Target, a DUF4286 domain-containing protein from Cystobacterineae: MTTALYVVVIDVEPGAEAAWNHWHEATHVPEVLREPGFRGCRKWKDTERAPDGWARYVCHFELSSEADFARYTTSDAAKHLRAESLARFGTMTRYARQVLTEVKRF

Starting antibody Fv, numbered sequentially along each chain: VH: QVQLVQSGAEVKKPGASVKVSCKAFGYTFTSQPIHWVRQAPGQGLEWVGWIKPKSGRTKYAQKFQGRVTMTRDTSISTAYMELSRLRSDDTAVYYCARHSRSGGTAGLAVWGQGTMVTVSS VL: DIQMTQSPSSVSASVGDRVTIACRASQDIDYNLNWYQQRPGKAPQLLIYAADLLQSGVPSRFSGSGSGTDFTLTINSLQPEDFATYYCQQSRYGPYTFGGGTKLEIK

Predicted structure:
């Protein structure tokens, strides 16, 4: 079973940053982590801003497998979580996503 | 009921300016941007820019930079788009639009009825 | 600027048909893709936002799919009121560009 890392890069408009972080940390991430296959999340802030001056955050969601990620990304839960995020902050955030598998741990 | 109501049709000569208004009803005008989108006869939709009514900050598509000015009057919940140095290819219907009430969808959920601007020599 | 390419530019179909319309972005826009319907003489109306989320009041025969650069609007069981022009729009990076449109004509 190959573990997977779901990497989400989030750019946030400066005026929304505090409110987004409060909601993201208290509500959104915990809801994602309740979904099958998720083991945890580490949230990072980029030391540099996005080119247009927005703040940049990176979330590393650990999953049990690529299969669990594939199931999550097409699920009603994932669709609902994206809808909620957009309803609250859609015009004040931007997302990029990728999925990685571990090659070697040192 | 949330709606956007625009000023009436305009006929202008080349070189003139036009100012189109967009009055907001049924929501807090300062809560989200007003976008402007135009459509030349028989053509597709073209994004012109937006204004954030609370701050007055704007962003324009590059092709309109230097010719378009977006303003607002928060006391009457009205946004304006002024286009200067008009050319015949500026003939279009000009729409104002906003996002959904939740402010988060990025899709333009509410549209004005459109304002026809005709530029003819 | 992000260029949005729609295909086909027009399609003729009958009531009850399934119709698909494609939209391609020149670079990754994640899920930031919106679909609009425009009937002749009317302002555009939002159908789908965030690639696959149905706007309130839009019939369930409309659906969207895709992420990244390739997106599809599907109309199941076409109705007479559905012949119109359809536009995609990206909303990830300004300017928030539209596709060229797809005119759906009923046979």
């Amino acid at each position: 079973m190959t573990t997977a890392l779901y990497v989400v890069v989030i750019d946030v408009e400066p005026g929304a940053e505090a409110a987004w972080n409060h909601w993201h940390e208290a509500t959104h991430v915990p809801e994602v982590l309740r979904e099958p296959g998720f083991r945890g999340c580490r949230k990072w802030k980029d030391t540099e801003r996005a080119p247009d001056g927005w703040a940049r955050y990176v979330c590393h969601f650990e999953l049990s497998s690529e299969a669990d990620f594939a199931r999550y990304t097409t699920s009603d839960a994932a669709k609902h979580l994206r809808a909620e995020s957009l309803a609250r902050f859609g015009t004040m955030t931007r997302y990029a996503r990728q999925v990685l598998t571990e090659v070697k741990r040192f | 009921q949330v709606q956007l109501v625009q000023s009436g049709a305009e006929v202008k000569k080349p070189g003139a300016s036009v100012k189109v208004s967009c009055k907001a009803f049924g929501y807090t005008f300062t809560s989200q941007p007003i976008h402007w989108v135009r459509q030349a006869p028989g053509q597709g939709l073209e994004w012109v820019g937006w204004i954030k009514p609370k701050s007055g900050r704007t962003k324009y598509a590059q092709k309109f930079q230097g010719r378009v000015t977006m303003t607002r009057d928060t006391s009457i919940s009205t946004a304006y788009m002024e286009l200067s140095r008009l050319r015949s290819d500026d003939t279009a219907v000009y729409y104002c639009a906003r996002h959904s009430r939740s402010g988060g969808t990025a899709g333009l959920a509410v549209w004005g009825q459109g304002t026809m601007v005709t530029v003819s020599s | 600027d992000i260029q949005m390419t729609q295909s086909p530019s027009s399609v003729s179909a009958s009531v009850g048909d399934r119709v698909t319309i494609a939209c391609r972005a020149s670079q990754d826009i994640d899920y930031n893709l919106n679909w609009y319907q425009q009937r002749p003489g009317k302002a555009p109306q939002l159908l789908i936002y965030a690639a696959d989320l149905l706007q309130s009041g839009v019939p369930s025969r409309f659906s969207g799919s895709g992420s990244g650069t390739d997106f599809t609007l599907t109309i199941n069981s076409l109705q007479p009121e559905d012949f119109a022009t359809y536009y995609c729009q990206q909303s990830r990076y300004g300017p928030y560009t539209f596709g060229g449109g797809t005119k759906l004509e009923i046979k």

All structures and all effects of sequence changes described here were predicted computationally, not measured.

## Step 1: CDR-H3

Heavy-chain Gly104Val/Thr105Phe replaced two residues whose backbones hydrogen-bonded to the target's backbone, Gly104 at Ala87 and Gly90, and Thr105 at Leu86. The pair was computed to be unfavorable, and the starting design remained the template. The variant could not be placed reliably on the target. A branched valine may have hindered the close approach that glycine allowed, although neither change was tested alone.

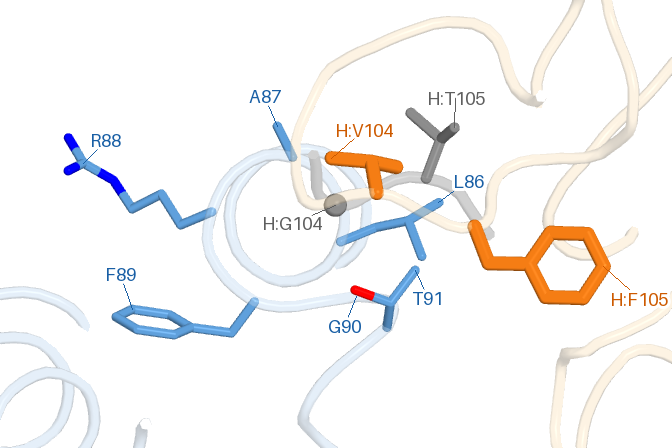
Heavy-chain Gly104Val/Thr105Phe beside target Leu86 to Thr91, with old side chains in gray, new ones in orange and target residues in blue. Each close-up shows one of several predicted models, with close polar atoms joined by dashes; only those that persist from model to model count as bonds in the text.

## Step 2: CDR-H3 and CDR-L2

Heavy-chain Thr105Ile was combined with light-chain Asp52Tyr. The threonine had its backbone hydrogen bond to target Leu86, while the aspartate formed a salt bridge with target Arg82 and a backbone hydrogen bond to Lys79. The combination was predicted to diminish binding sharply and was dropped. No dependable pose emerged, but removing the negative charge opposite Arg82 was a plausible contributor.

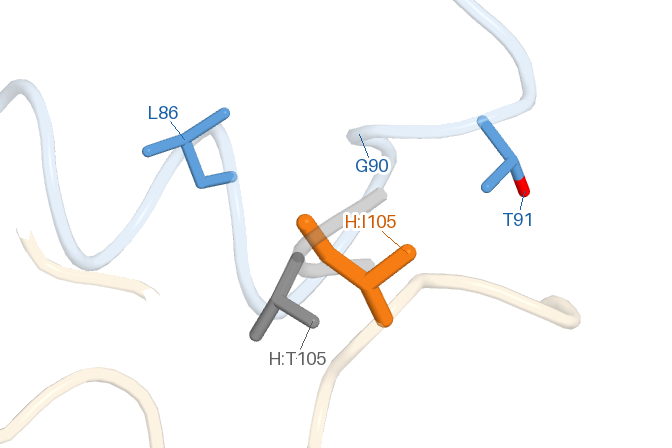
Heavy-chain Thr105Ile with target Leu86, Gly90 and Thr91.

## Step 3: CDR-L2 and CDR-L3

Light-chain Asp52Leu/Arg92Ile replaced the aspartate paired with target Arg82 and an arginine hydrogen-bonded to the backbone of target Tyr95. The variant was expected to be a much weaker binder and was not kept. Its contacts were uncertain, though neither aliphatic side chain could have reproduced those polar interactions.

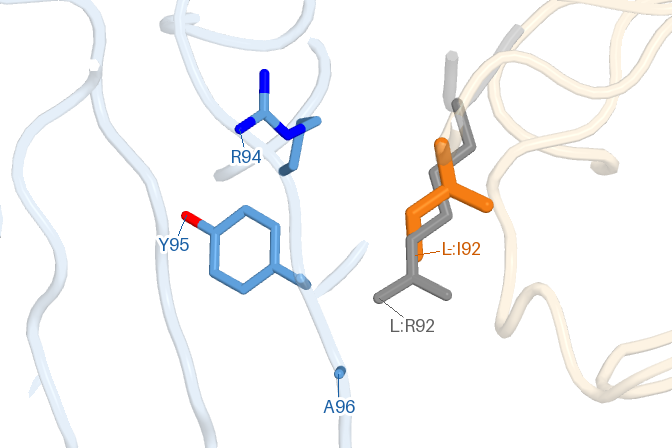
Light-chain Arg92Ile with target Arg94, Tyr95 and Ala96.

## Step 4: CDR-H2

Heavy-chain Lys52Arg exchanged the lysine that formed a salt bridge with Glu13, in a target loop. The change was expected to reduce affinity, so lysine stayed. The modelled complex was too uncertain to show why. Since the charge was preserved, the size or geometry of the charged group probably mattered.

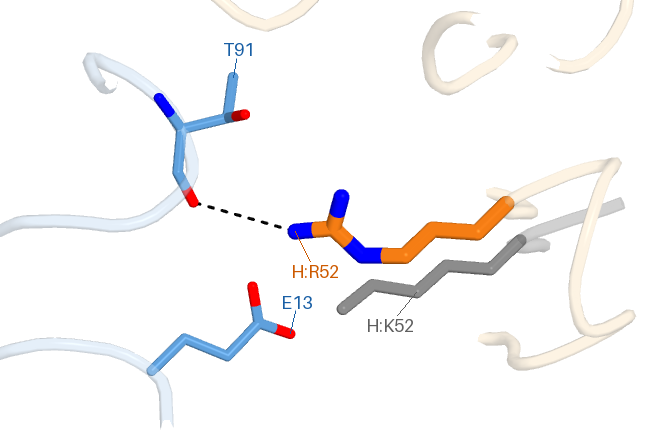
Heavy-chain Lys52Arg with target Glu13 and Thr91.

## Step 5: CDR-H1

Heavy-chain Pro33Arg altered a residue with no consistent target contact. It was computed to be neutral and was not adopted. The arginine formed a salt bridge with target Glu13, which perhaps added little because heavy-chain Lys52 already paired with that glutamate in the template.

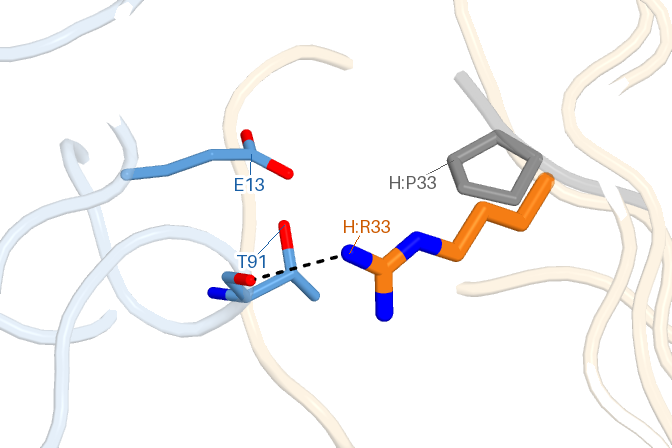
Heavy-chain Pro33Arg with target Glu13 and Thr91.

## Step 6: CDR-H3 and CDR-L1

Heavy-chain Ala106Thr accompanied light-chain Tyr31Leu. The alanine grazed target Thr91, and the tyrosine lay against target Arg82 and Arg97. Together the changes were predicted to boost binding, and the variant became the template.

Leu31 retained both arginine contacts, whereas Thr106 only brushed target Leu86 and Gly90. Light-chain Asp30 gained contact with target Ala96 and a hydrogen bond to the Arg97 backbone, and light-chain Tyr49 met target Leu86. The hydrogen bonds to target Lys79 and Tyr95 were lost. The benefit may have come from a resettling of the light chain, but could not be assigned to either change.

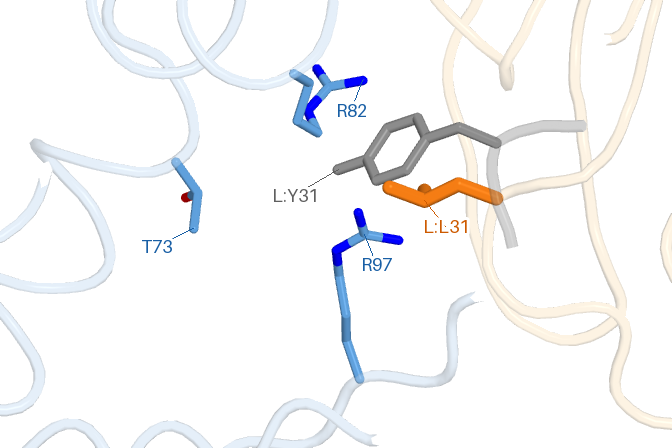
Light-chain Tyr31Leu with target Thr73, Arg82 and Arg97.

## Step 7: CDR-H3

Heavy-chain Ser102Thr added a methyl group to a residue that now made only marginal contact with target Ala87. Predicted affinity was essentially unchanged, and serine was retained. The threonine was just as peripheral, apparently leaving its methyl group little to rest against.

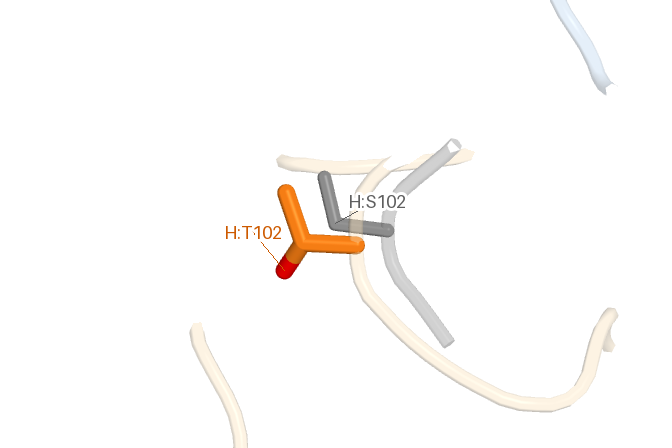
Heavy-chain Ser102Thr, with no target residue near enough to be drawn.

## Step 8: CDR-L3

Light-chain Arg92Trp replaced an arginine that by then only skimmed target Arg94, Tyr95 and Ala96. This single change was expected to enhance affinity and was carried forward. Tryptophan packed against Arg94 and Tyr95. Its broad ring probably covered this strand better, and removing a positive charge near Arg94 may also have helped in this template.

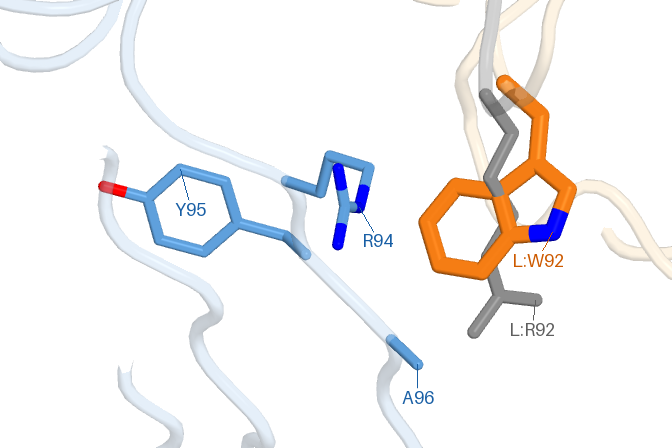
Light-chain Arg92Trp with target Arg94, Tyr95 and Ala96.

## Step 9: CDR-L1 and framework

Light-chain Asp30Trp/Leu31Ile/Tyr49Leu altered three contacting residues. Asp30 touched target Ala96 and held Arg97 through a salt bridge and a hydrogen bond, Leu31 rested on Arg82 and Arg97, and Tyr49 on Leu86. The set was computed to be strongly unfavorable and was discarded. No trustworthy pose was obtained. Loss of the acidic partner for Arg97 was one likely cause, inseparable here from the other changes.

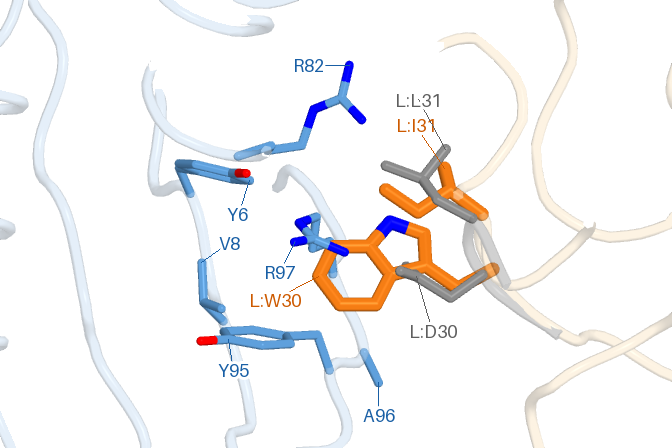
Light-chain Asp30Trp/Leu31Ile overlaid on the template's pose, with target residues including Arg82, Tyr95, Ala96 and Arg97.

## Step 10: CDR-H3 and CDR-L1

Heavy-chain Gly104Lys was made with light-chain Asp30Glu/Leu31Pro. The glycine lightly touched target Leu86, Ala87, Gly90 and Thr91, while the light-chain pair engaged Arg82, Ala96 and Arg97. A much weaker binder was expected, and the template stood. The new contacts could not be established. Lysine may have crowded the target helix, proline may have distorted CDR-L1, or the longer glutamate may have misplaced its charge.

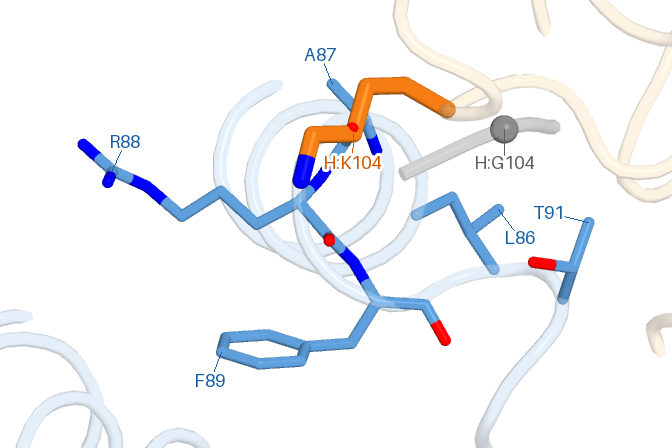
Heavy-chain Gly104Lys overlaid on the template's pose, with target Leu86 to Phe89 and Thr91.

## Step 11: CDR-H1, CDR-H3 and CDR-L2

Heavy-chain Ser31Asp/Thr105His was combined with light-chain Leu53Phe. The serine had no stable target contact, the threonine grazed target Leu86 and Thr91, and the leucine sat against target Lys79, Arg82 and Ala83. The changes were predicted to boost binding, and all three entered the template.

Phe53 kept the leucine's contacts and also reached Leu86, whereas Asp31 and His105 added none. Heavy-chain Gly104 took over a backbone hydrogen bond to target Thr91 from Gly103, heavy-chain Thr106 settled against Thr91, and light-chain Ala50 replaced Tyr49 against Leu86. Wider coverage of the helix by the phenyl ring was a reasonable explanation, though it was not isolated.

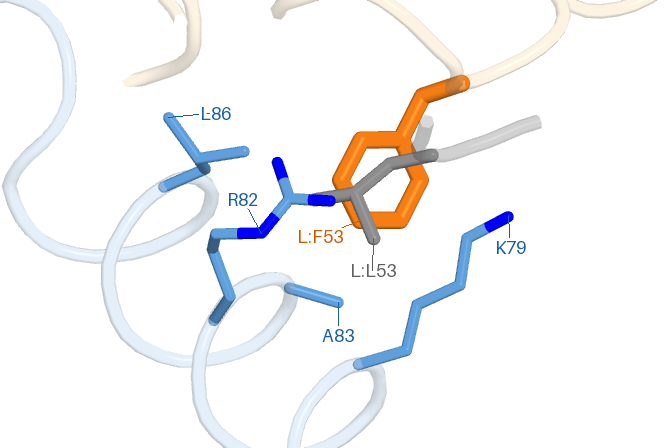
Light-chain Leu53Phe with target Lys79, Arg82, Ala83 and Leu86.

## Step 12: CDR-H3, CDR-L1 and CDR-L3

Heavy-chain Thr106Ala and light-chain Leu31Tyr/Trp92His reversed step 6 and placed a smaller ring at position 92. Thr106 had contacted target Thr91, Leu31 had contacted Arg82, and Trp92 had lain on Arg94 while hydrogen-bonding to the Tyr95 backbone. The variant was expected to be a stronger binder and became the template.

Tyr31 and His92 still met Arg82 and Arg94, respectively, but Ala106 only brushed Thr91. The Tyr95 hydrogen bond disappeared, as did one from the light-chain Ala50 backbone to Arg82. The contacts did not explain the gain, and the reversal suggested that a residue's value depended on the surrounding sequence.

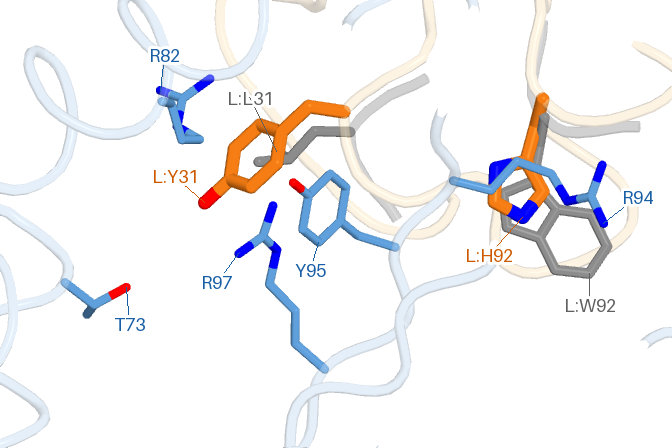
Light-chain Leu31Tyr/Trp92His with target Thr73, Arg82, Arg94, Tyr95 and Arg97.

## Step 13: CDR-H3, CDR-L1 and CDR-L2

Heavy-chain Gly103Ser accompanied light-chain Asp30Met/Asp52Glu. The glycine made backbone hydrogen bonds with target Phe89 and Gly90, and the aspartates formed salt bridges with target Arg97 and Arg82, respectively. These changes were expected to reduce affinity greatly and were not retained. The pose was unreliable. Methionine could not form a salt bridge, and the other changes may have disturbed closely fitted contacts.

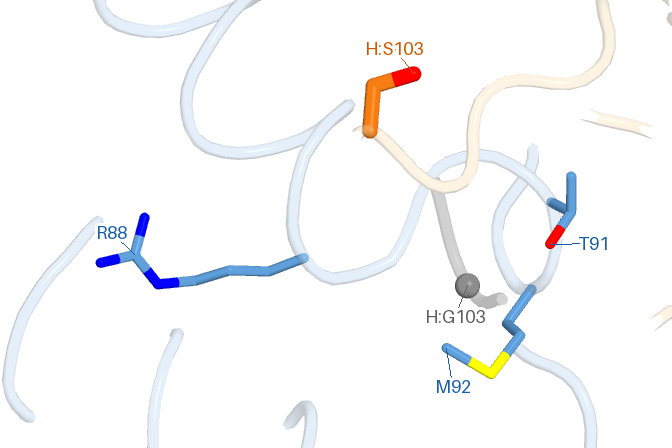
Heavy-chain Gly103Ser overlaid on the template's pose, with target Arg88, Thr91 and Met92.

## Step 14: CDR-L3

Light-chain His92Arg restored the starting residue in place of a histidine resting on target Arg94. It was predicted to leave binding about the same, so histidine stayed. Arginine gave up that packing for a hydrogen bond to the target Tyr95 backbone, apparently an even trade.

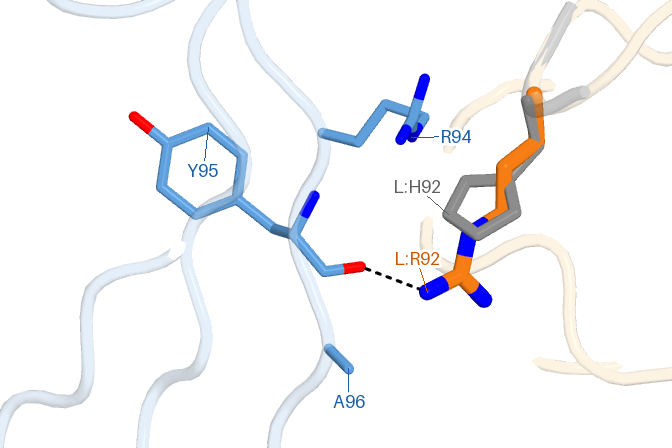
Light-chain His92Arg with target Arg94, Tyr95 and Ala96.

## Step 15: CDR-H3 and CDR-L2

Heavy-chain Gly104Met was made with light-chain Ala50Tyr/Asp52Glu. The glycine hydrogen-bonded to the target Thr91 backbone, the alanine touched Leu86, and the aspartate engaged Lys79 and Arg82. The combination was computed to be highly unfavorable and was set aside.

Tyr50 still contacted Leu86, now joined by light-chain Tyr49, and Glu52 kept the Arg82 salt bridge while touching Lys79 without the hydrogen bond. Met104 lost the backbone bond, and heavy-chain Lys52, His99 and Arg101 lost their interactions with target Glu13, Thr91 and Ala87. This pattern suggested, without proving, that a side chain at position 104 displaced the heavy chain.

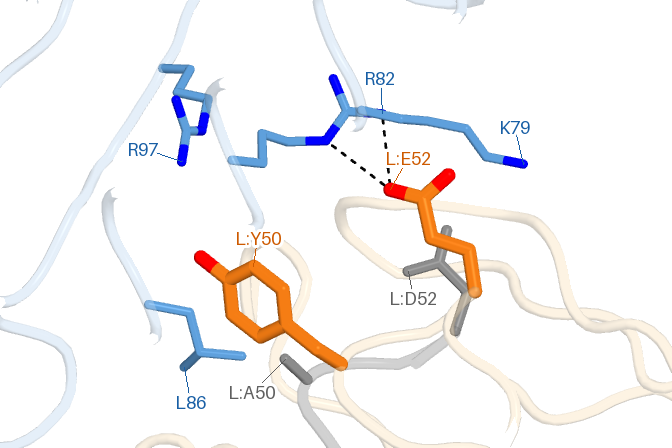
Light-chain Ala50Tyr/Asp52Glu with target Lys79, Arg82, Leu86 and Arg97.

## Final design and target preferences

The best design overall came from step 12: VH: QVQLVQSGAEVKKPGASVKVSCKAFGYTFTDQPIHWVRQAPGQGLEWVGWIKPKSGRTKYAQKFQGRVTMTRDTSISTAYMELSRLRSDDTAVYYCARHSRSGGHAGLAVWGQGTMVTVSS VL: DIQMTQSPSSVSASVGDRVTIACRASQDIDYNLNWYQQRPGKAPQLLIYAADFLQSGVPSRFSGSGSGTDFTLTINSLQPEDFATYYCQQSHYGPYTFGGGTKLEIK

It carried heavy-chain Ser31Asp/Thr105His and light-chain Leu53Phe/Arg92His. Its interface was modelled with confidence, and it was expected to be a far stronger binder than the starting design.

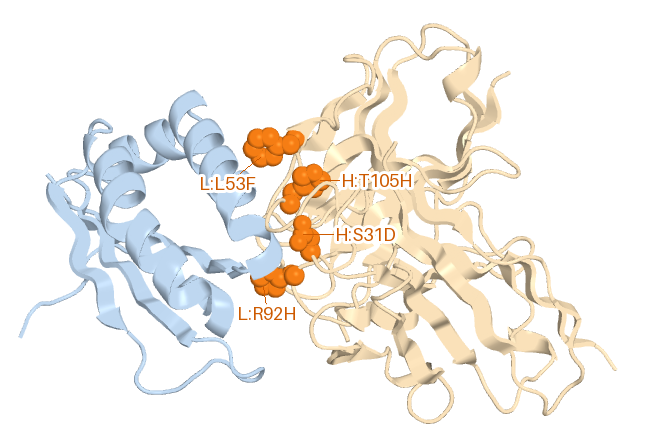
The final complex, with the target in pale blue, the binder in pale orange and side chains differing from the start as orange spheres.

In the light chain, the predictions favored aspartates at positions 30 and 52, opposite target Arg97 and Arg82, with Phe53 and a small Ala50 against the helix around target Leu86. Tyrosine or leucine served at position 31. Tyr93 lay against target Arg94, as did a ring at position 92, where tryptophan surpassed arginine in one template and histidine only matched it in another.

In the heavy chain, they favored lysine at position 52 for target Glu13, and retained His99 against Thr91, Arg101 at the Ala87 backbone, and glycines at 103 and 104 for backbone pairing with target Phe89 to Thr91.

The predictions argued against arginine at heavy-chain position 52 and against replacing either glycine or either light-chain aspartate, even with glutamate, although those four residues were only ever changed in combination with others.